Mutating a minibinder against a cysteine hydrolase family protein

The starting design is a 72-residue minibinder that lays its N-terminal loop and its first and third helices against a cysteine hydrolase family protein from Candidatus Binatus sp. The target sequence may represent one domain of that protein.

Target sequence: MKLDATVFYDVDTQRDFLLLDGKYHMPDAERVVPVLAALTDLARETGVKVVCSIDHHAPDDPLLQSNGGPYPDHCIVGTPGEKKIDETAPRNPLFLESKEYSSEEIQEILHHEGEIIFDRRQFESFVRNAHVRTVLRLLLQPIADIVIYGVYTEACVDRVITELIGLGPKLHVVKEAIASASADRADFLEKWSQQGVQIISFEELRIRIFN

Starting design: MDYGYASDKDIIKVWKGVKELQKKYPNGTADEFLEIFKNNPDYKELFENNDKEYSEMKLKLLLKIFIRLLKQ

Predicted complex (target, then binder):
């Protein structure tokens, strides 16, 4: 992989999903968190660009149990649970806003030397004109390889893969670094493989990055 | 949580349906509930905008998750 044409795509690695006391804790978290830490360290050691998505809910979100919905009250804006875990926490984040950026602002975003962070749910539900999607397409235009990891396999990770299929970059999923809420992980790995996604180990990724 | 398969409104509709099915069938499985949803015209849109096999896969997983959440 060429380092300047590779992006790591960190999907929703937040405290409420991955910590033992998280509001929506995953059974896989103990296994996955050490690999998430290693991926974050690898990106920093090599200078590979990291793009992060995060999940946020307003307190009045109808999807939350407190409002009659199915999901535990998790990743609520302004709570500790919305934050990324320490292992994946950004050092120099630029948070994308739901607005139309000027050409100068776009150039600043494209040349940002740190992590790019965005809230897919807020922007998707609020702004169908896709200002964030436009910026992400520009960020990904020179990219040959996207390395995808995070949570949940059958939800947010599958959504990210579905949005990226056919945009040009080769997609890679680090199989030790995806966590599931269900036993159907294998079905998603097979689906993605049939769509041309490369399912790789962390060790195989290291070999490709350094060779 | 973003399944990408269904809108937030559709997710809430399925959730309400699973709650009612769980009351009627306390030991019901995701496969059993999937068959009930597939044969109910009120849920037809969940199967119209995607491949049928993909729609069934995603709905089955959503049902597994919702059944588990009701037991917590």
């Amino acid at each position: 992989m060429k380092l300047d044409a590779t992006v790591f795509y960190d999907v929703d690695t937040q405290r409420d999903f991955l910590l033992l006391d998280g509001k929506y804790h995953m059974p896989d978290a103990e296994r996955v968190v050490p690999v998430l830490a290693a991926l974050t360290d690898l990106a920093r050691e090599t200078g590979v660009k990291v793009v992060c998505s995060i999940d946020h809910h307003a307190p009045d979100d109808p999807l939350l149990q407190s409002n009659g919905g199915p999901y535990p009250d998790h990743c609520i804006v302004g709570t500790p649970g919305e934050k990324k875990i320490d292992e994946t926490a950004p050092r120099n984040p630029l948070f994308l806003e739901s607005k139309e950026y000027s050409s100068e602002e776009i150039q600043e975003i494209l040349h940002h030397e740190g992590e790019i962070i965005f809230d897919r749910r807020q922007f998707e539900s609020f702004v169908r004109n896709a200002h964030v999607r436009t910026v992400l397409r520009l960020l990904l235009q020179p990219i040959a390889d996207i390395v995808i990891y995070g949570v949940y396999t059958e939800a947010c990770v599958d959504r990210v893969i579905t949005e990226l299929i056919g945009l040009g970059p080769k997609l890679h999923v680090v199989k030790e670094a995806i966590a599931s809420a269900s036993a159907d992980r294998a079905d998603f790995l097979e689906k993605w493989s049939q769509q041309g996604v490369q399912i790789i180990s962390f060790e195989e990724l290291r070999i490709r990055i350094f060779n | 949580m973003d399944y990408g398969y269904a809108s937030d409104k559709d997710i809430i509709k399925v959730w309400k349906g699973v709650k009612e099915l769980q009351k009627k069938y306390p030991n019901g499985t995701a496969d059993e509930f999937l068959e009930i949803f597939k044969n109910n015209p009120d849920y037809k849109e969940l199967f119209e905008n995607n491949d049928k096999e993909y729609s069934e896969m995603k709905l089955k997983l959503l049902l597994k998750i919702f059944i588990r959440l009701l037991k917590q």

In the binder's loop, M1 sits among target Y24, Y71, Y152 and A155, while D2 forms salt bridges with target R120 and R159. Helix 1 meets target L63 through D8, I11 and I12, and target G68 to P70 through W15. Helix 3 runs from Y54 and K58, beside target D158, to F66 and L69, beside target P70 to P72.

Structures and outcomes alike are computed rather than measured, with each mutation's effect inferred from the predicted interface.

1. Y54F is predicted to be neutral, so the starting design stays. In helix 3, binder Y54 hydrogen-bonds to target D158 and leans on target K191. Phenylalanine lacks the hydroxyl and makes no lasting contact. Binder K58 also loses its contacts with target E154 and F188, and binder R68 its hydrogen bond to the target A181 backbone. The tyrosine's hydrogen bond appears dispensable.

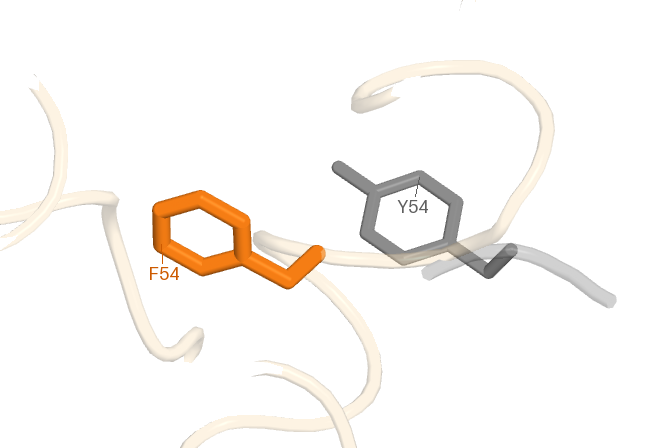
Y54F, with the old binder laid onto the new pose, the old side chain gray and the new one orange; target residues, blue in close-ups, are too distant to be drawn here. Dashes in these pictures mark polar contacts in a single prediction; the text goes by what most predictions agree on, which may be fewer bonds.

2. Y54W leaves predicted binding unchanged and is not kept. The larger indole only grazes target D158 and K191, while binder M1 gains a contact with target F17. Both aromatic replacements give up the tyrosine's contacts at no evident cost, suggesting that those contacts contribute little.

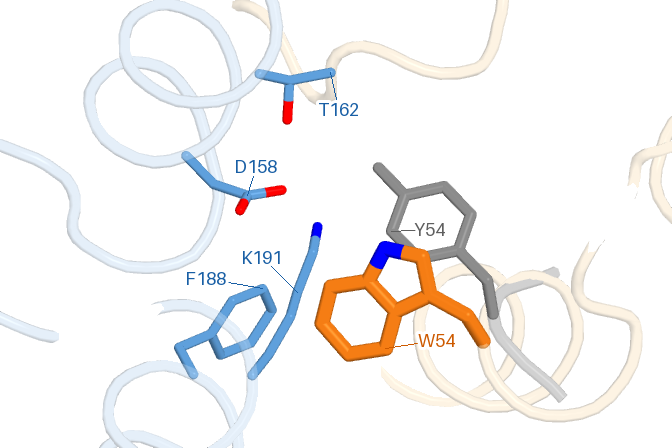
Y54W with target D158, T162, F188 and K191.

3. W15L scores far below the starting design and is dropped. In helix 1, binder W15 hydrogen-bonds to the backbone of target G68 and lies against G69 and P70. Glycine and proline offer an exposed backbone and a compact ring, which suit a flat indole with an NH donor. Leucine has neither the broad face nor the donor, which may explain the loss, but the mutant cannot be placed reliably and its contacts are unknown.

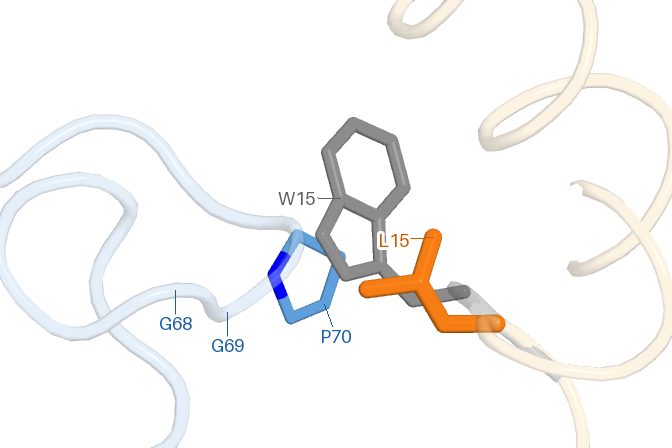
W15L with target G68, G69 and P70.

4. D8F is predicted to be deleterious and is set aside. Binder D8, in helix 1, touches target L63 and forms a salt bridge with target R121. Phenylalanine rests against target P62 and L63 but cannot pair with the arginine. Binder M1 also loses its contact with target Y24 and its backbone hydrogen bonds to D55 and H57. The added nonpolar contact seems a poor trade for the charge pair.

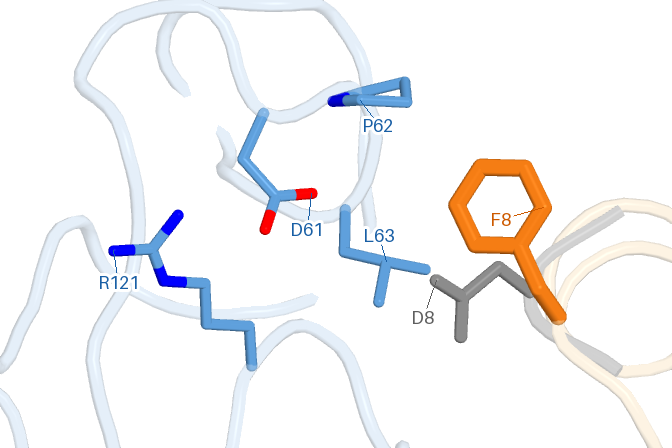
D8F with target D61, P62, L63 and R121.

5. Y3K scores level with the starting design, which is retained. In the binder's loop, Y3 lies against target Y71 and A155, whereas lysine only brushes target T162. Binder I11 gains a contact with target Y71, perhaps in compensation. Binder M1 loses the same contacts as in D8F, which hints that the salt bridge was the more important loss in that mutant.

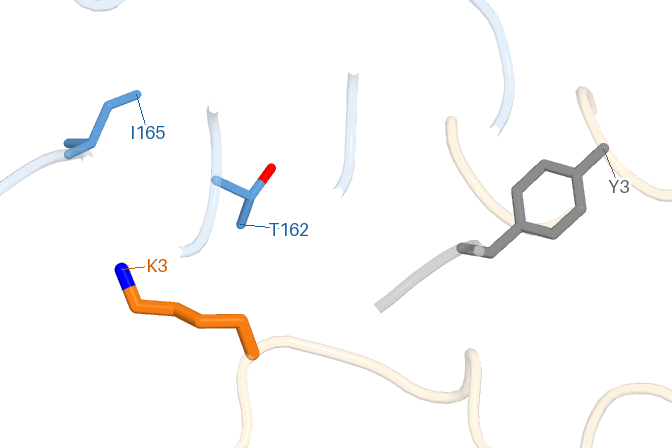
Y3K with target T162 and I165, the old binder laid onto the new pose.

6. L69F improves predicted binding and becomes the best design so far. Near the end of helix 3, binder L69 reaches only target P72. Phenylalanine keeps that contact and extends to target Y24 and P70, while binder M1 picks up target F17. Aromatic rings pack well against proline and tyrosine, so fuller coverage of this patch is the likely source of the gain.

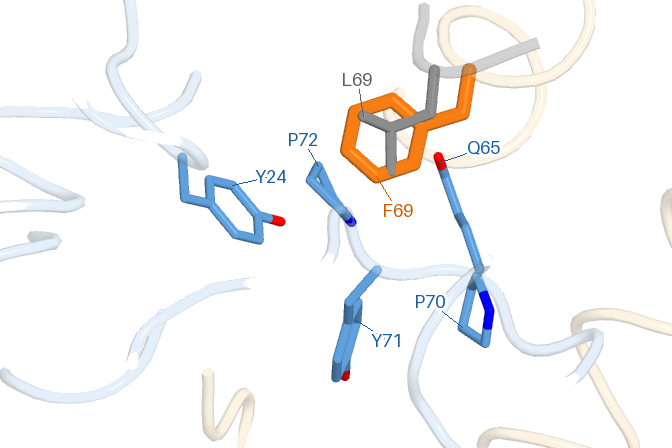
L69F with target Y24, Q65, P70, Y71 and P72.

7. D8R scores below the L69F design and is discarded. The arginine keeps the contact with target L63 and forms a salt bridge with target D61 in place of the one with R121. Binder D2 loses its bridge to target R120, and binder M1 its contacts with target Y71 and H74. The new charge pair apparently cannot replace the old, possibly because it brings a positive charge near the target's arginines.

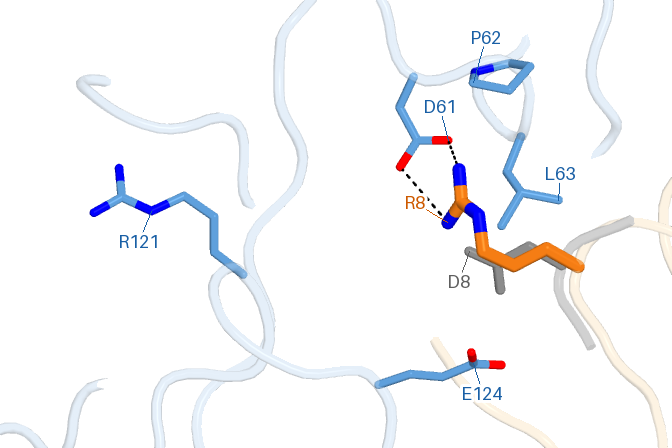
D8R with target D61, P62, L63, R121 and E124.

8. With F66I, predicted binding is reduced, so F66 stays. This helix 3 phenylalanine sits against target P70 and Y71, while the shorter, branched isoleucine hardly reaches P70. Binder F69 also loses target P70, and binder I12 loses P62. New contacts from binder L61 to target A155 and from binder R68 to target M26 do not appear to make up for the missing ring.

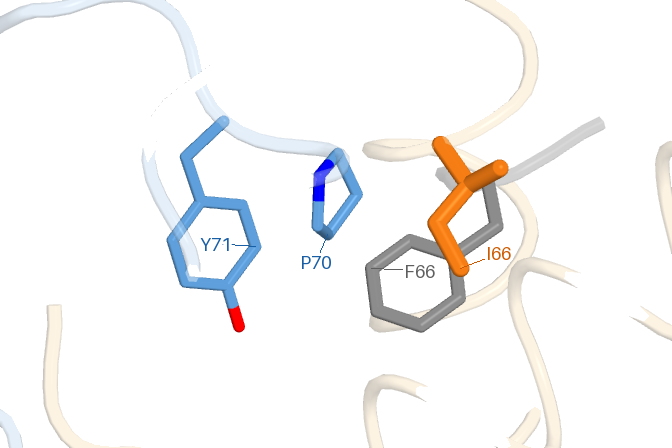
F66I with target P70 and Y71.

9. I11Y is predicted to be strongly deleterious and is rejected. Binder I11, in helix 1, makes a nonpolar contact with target L63. Tyrosine, although larger, only skims target L63 and Y71. A long ring with a polar tip may fit poorly where a compact aliphatic group sat, but this small change in contacts does not explain so large a drop.

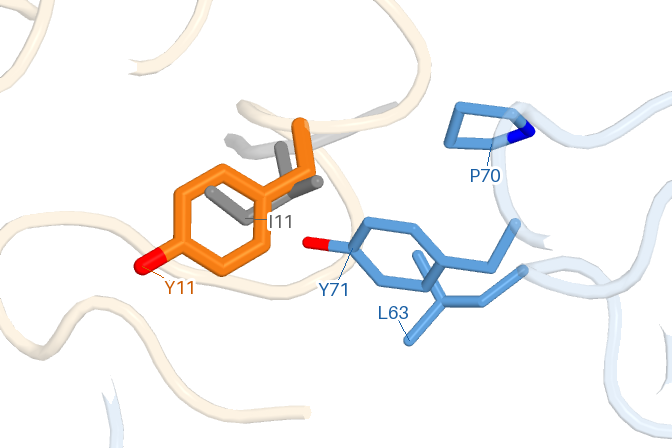
I11Y with target L63, P70 and Y71.

10. Y5W makes no difference to predicted binding and is not carried forward. Neither ring holds a steady contact with the target from this position in the binder's loop, which fits the outcome. Elsewhere, binder I11 gains target Y71 and binder L61 loses target F188.

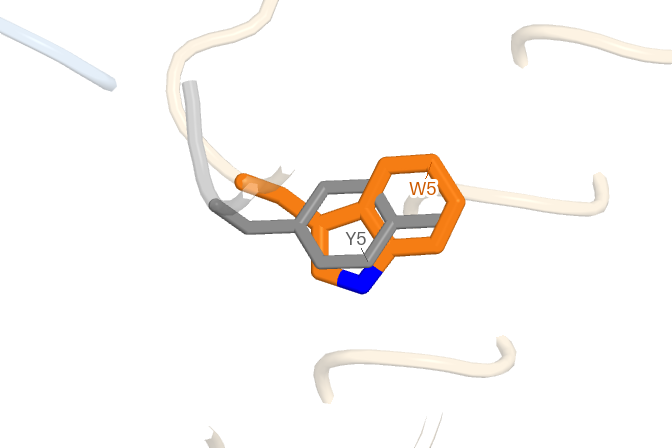
Y5W, with no target residue near enough to be drawn.

11. F66W scores below the best design so far and is dropped. Tryptophan keeps target P70 but loses Y71, and the nearby binder F69 comes away from target Y24, P70 and P72. A new contact between binder Y3 and target E154 does not rescue it. The indole probably crowds its neighbour. With isoleucine also disfavored, phenylalanine looks well matched to this site in size and shape.

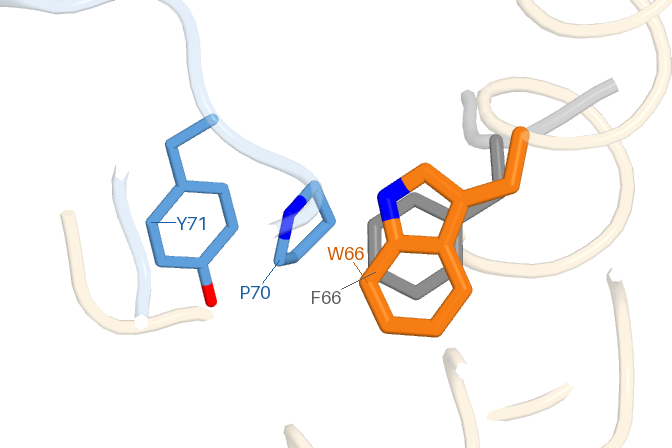
F66W with target P70 and Y71.

12. Y3K, now made on the L69F design, is again predicted to be neutral and is not kept. Here binder Y3 hydrogen-bonds to target Y24 as well as touching Y71 and A155, and lysine trades all this for a glancing contact with target T162. Binder M1 loses target F17, Y24 and D55, while binder I11 again gains Y71. The loop seems able to shed some contacts cheaply.

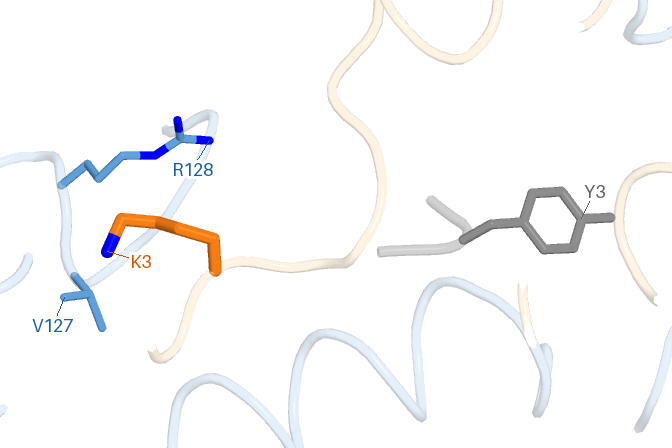
Y3K with target V127 and R128, the old binder laid onto the new pose.

13. K58R reduces predicted binding, so the lysine stays. In helix 3, binder K58 hydrogen-bonds to the target E154 backbone, forms a salt bridge with D158 and rests on F188. Arginine keeps the hydrogen bond and the packing but loses the salt bridge despite its equal charge, and binder M1 loses target Y71. The bulkier guanidinium group may be unable to line up with D158 in this pose.

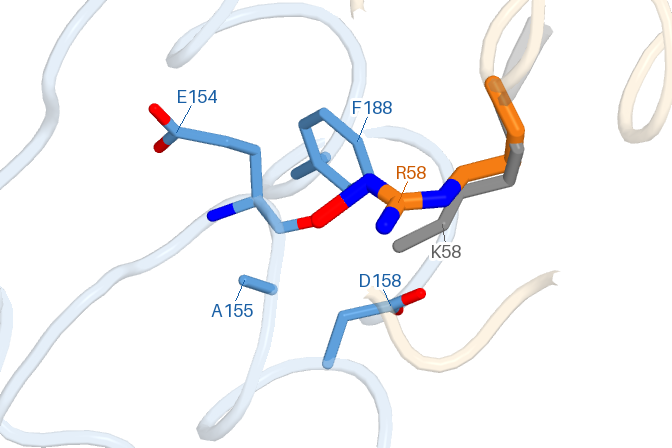
K58R with target E154, A155, D158 and F188.

14. D8Y is predicted to be deleterious and is set aside. Like phenylalanine, tyrosine lies against target P62 and L63 without pairing with R121. As in D8R, binder D2 loses target R120 and binder M1 loses Y71 and H74. Every replacement at position 8 removes the R121 salt bridge and scores lower, which points to the negative charge as the feature that matters.

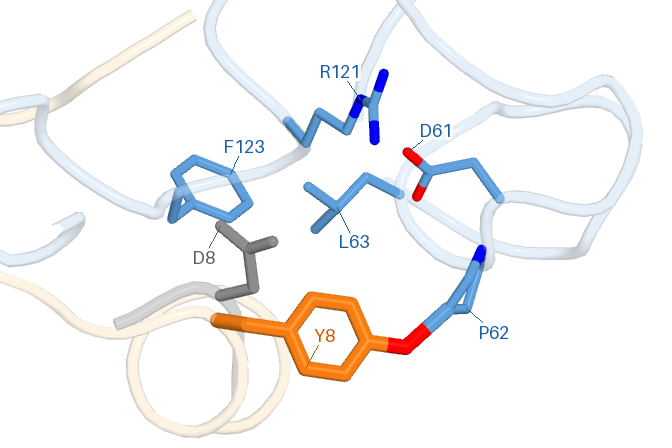
D8Y with target D61, P62, L63, R121 and F123.

15. L61A scores above the L69F design, making L61A/L69F the best design so far. In helix 3, binder L61 touches target E154 and F188, and the smaller alanine keeps both and adds D184. Binder W15 gains a hydrogen bond to the target G69 backbone, binder Y54 settles against target D158, and binder Y3 exchanges target Y71 for E154. Removing a bulky nonpolar group from between acidic residues may let the binder seat more closely.

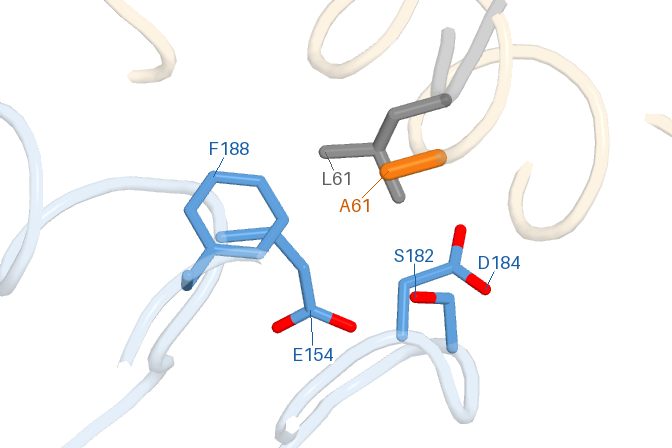
L61A with target E154, S182, D184 and F188.

16. Predicted binding is unchanged by M57L, and the methionine is retained. From helix 3, both side chains contact target D187, F188 and K191, and nothing changes elsewhere. The site seems to accept either medium-sized nonpolar residue, with no special need for sulfur.

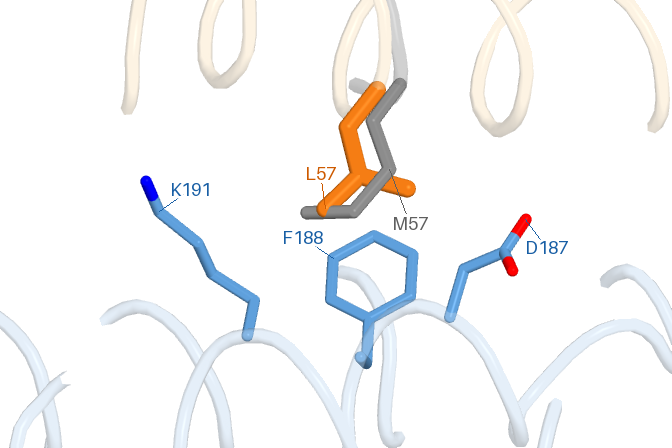
M57L with target D187, F188 and K191.

17. K58R, now made on L61A/L69F, scores about the same as that design and is not adopted. The pose shifts, and arginine holds the salt bridge with target D158 and the contact with F188, hydrogen-bonding to T162 instead of the E154 backbone. Binder Y3 gains target V127 and binder Y5 gains R159 and T162, while binder M1 loses Y24, D55 and H57. Keeping the D158 bridge may be why arginine is tolerated this time, though the shift makes that hard to isolate.

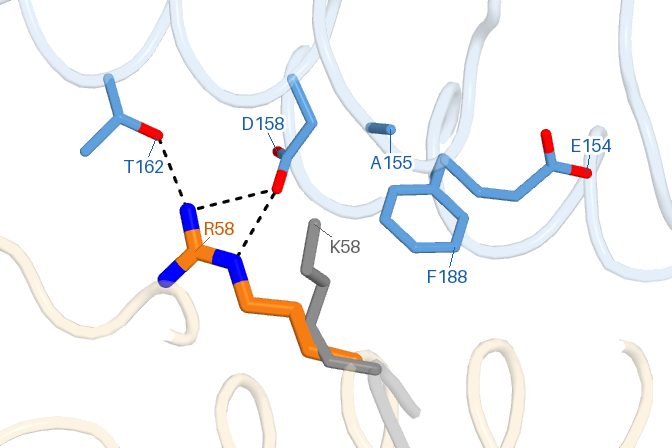
K58R with target E154, A155, D158, T162 and F188.

The best design overall is L61A/L69F. It scores far above the starting design, and its interface is predicted with confidence.

Final design: MDYGYASDKDIIKVWKGVKELQKKYPNGTADEFLEIFKNNPDYKELFENNDKEYSEMKLKALLKIFIRFLKQ

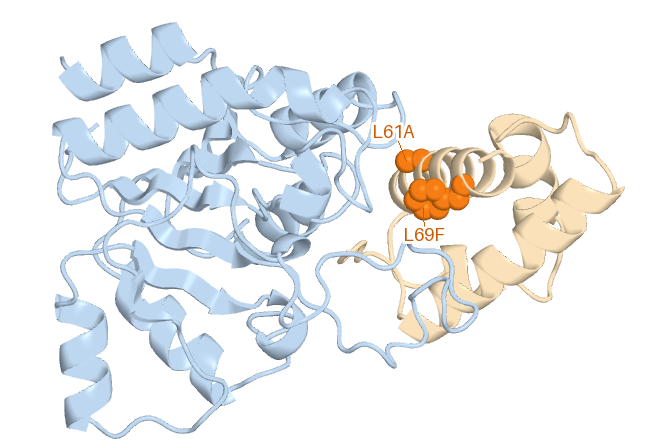
The whole final complex, with the target pale blue, the binder pale orange and the side chains changed by L61A/L69F as orange spheres.

The predictions favor a binder that surrounds the target's G68 to P72 loop with well-fitted aromatic rings: tryptophan at position 15 to hydrogen-bond to the backbone, and phenylalanines at 66 and 69 to cover the prolines and tyrosines. They also favor isoleucine at 11 against target L63, aspartate at 8 paired with target R121, a positive residue at 58 that can reach target D158, and the small alanine at 61. Binder M1 and D2 sit in the interface but are untested, while positions 3, 5, 54 and 57 tolerate the replacements tried without gain. The changes to avoid, by these predictions, are trading the rings at 15 or 66 for aliphatic side chains, adding bulk at 11, 61 or 66, and breaking the salt bridges to target R121 or D158.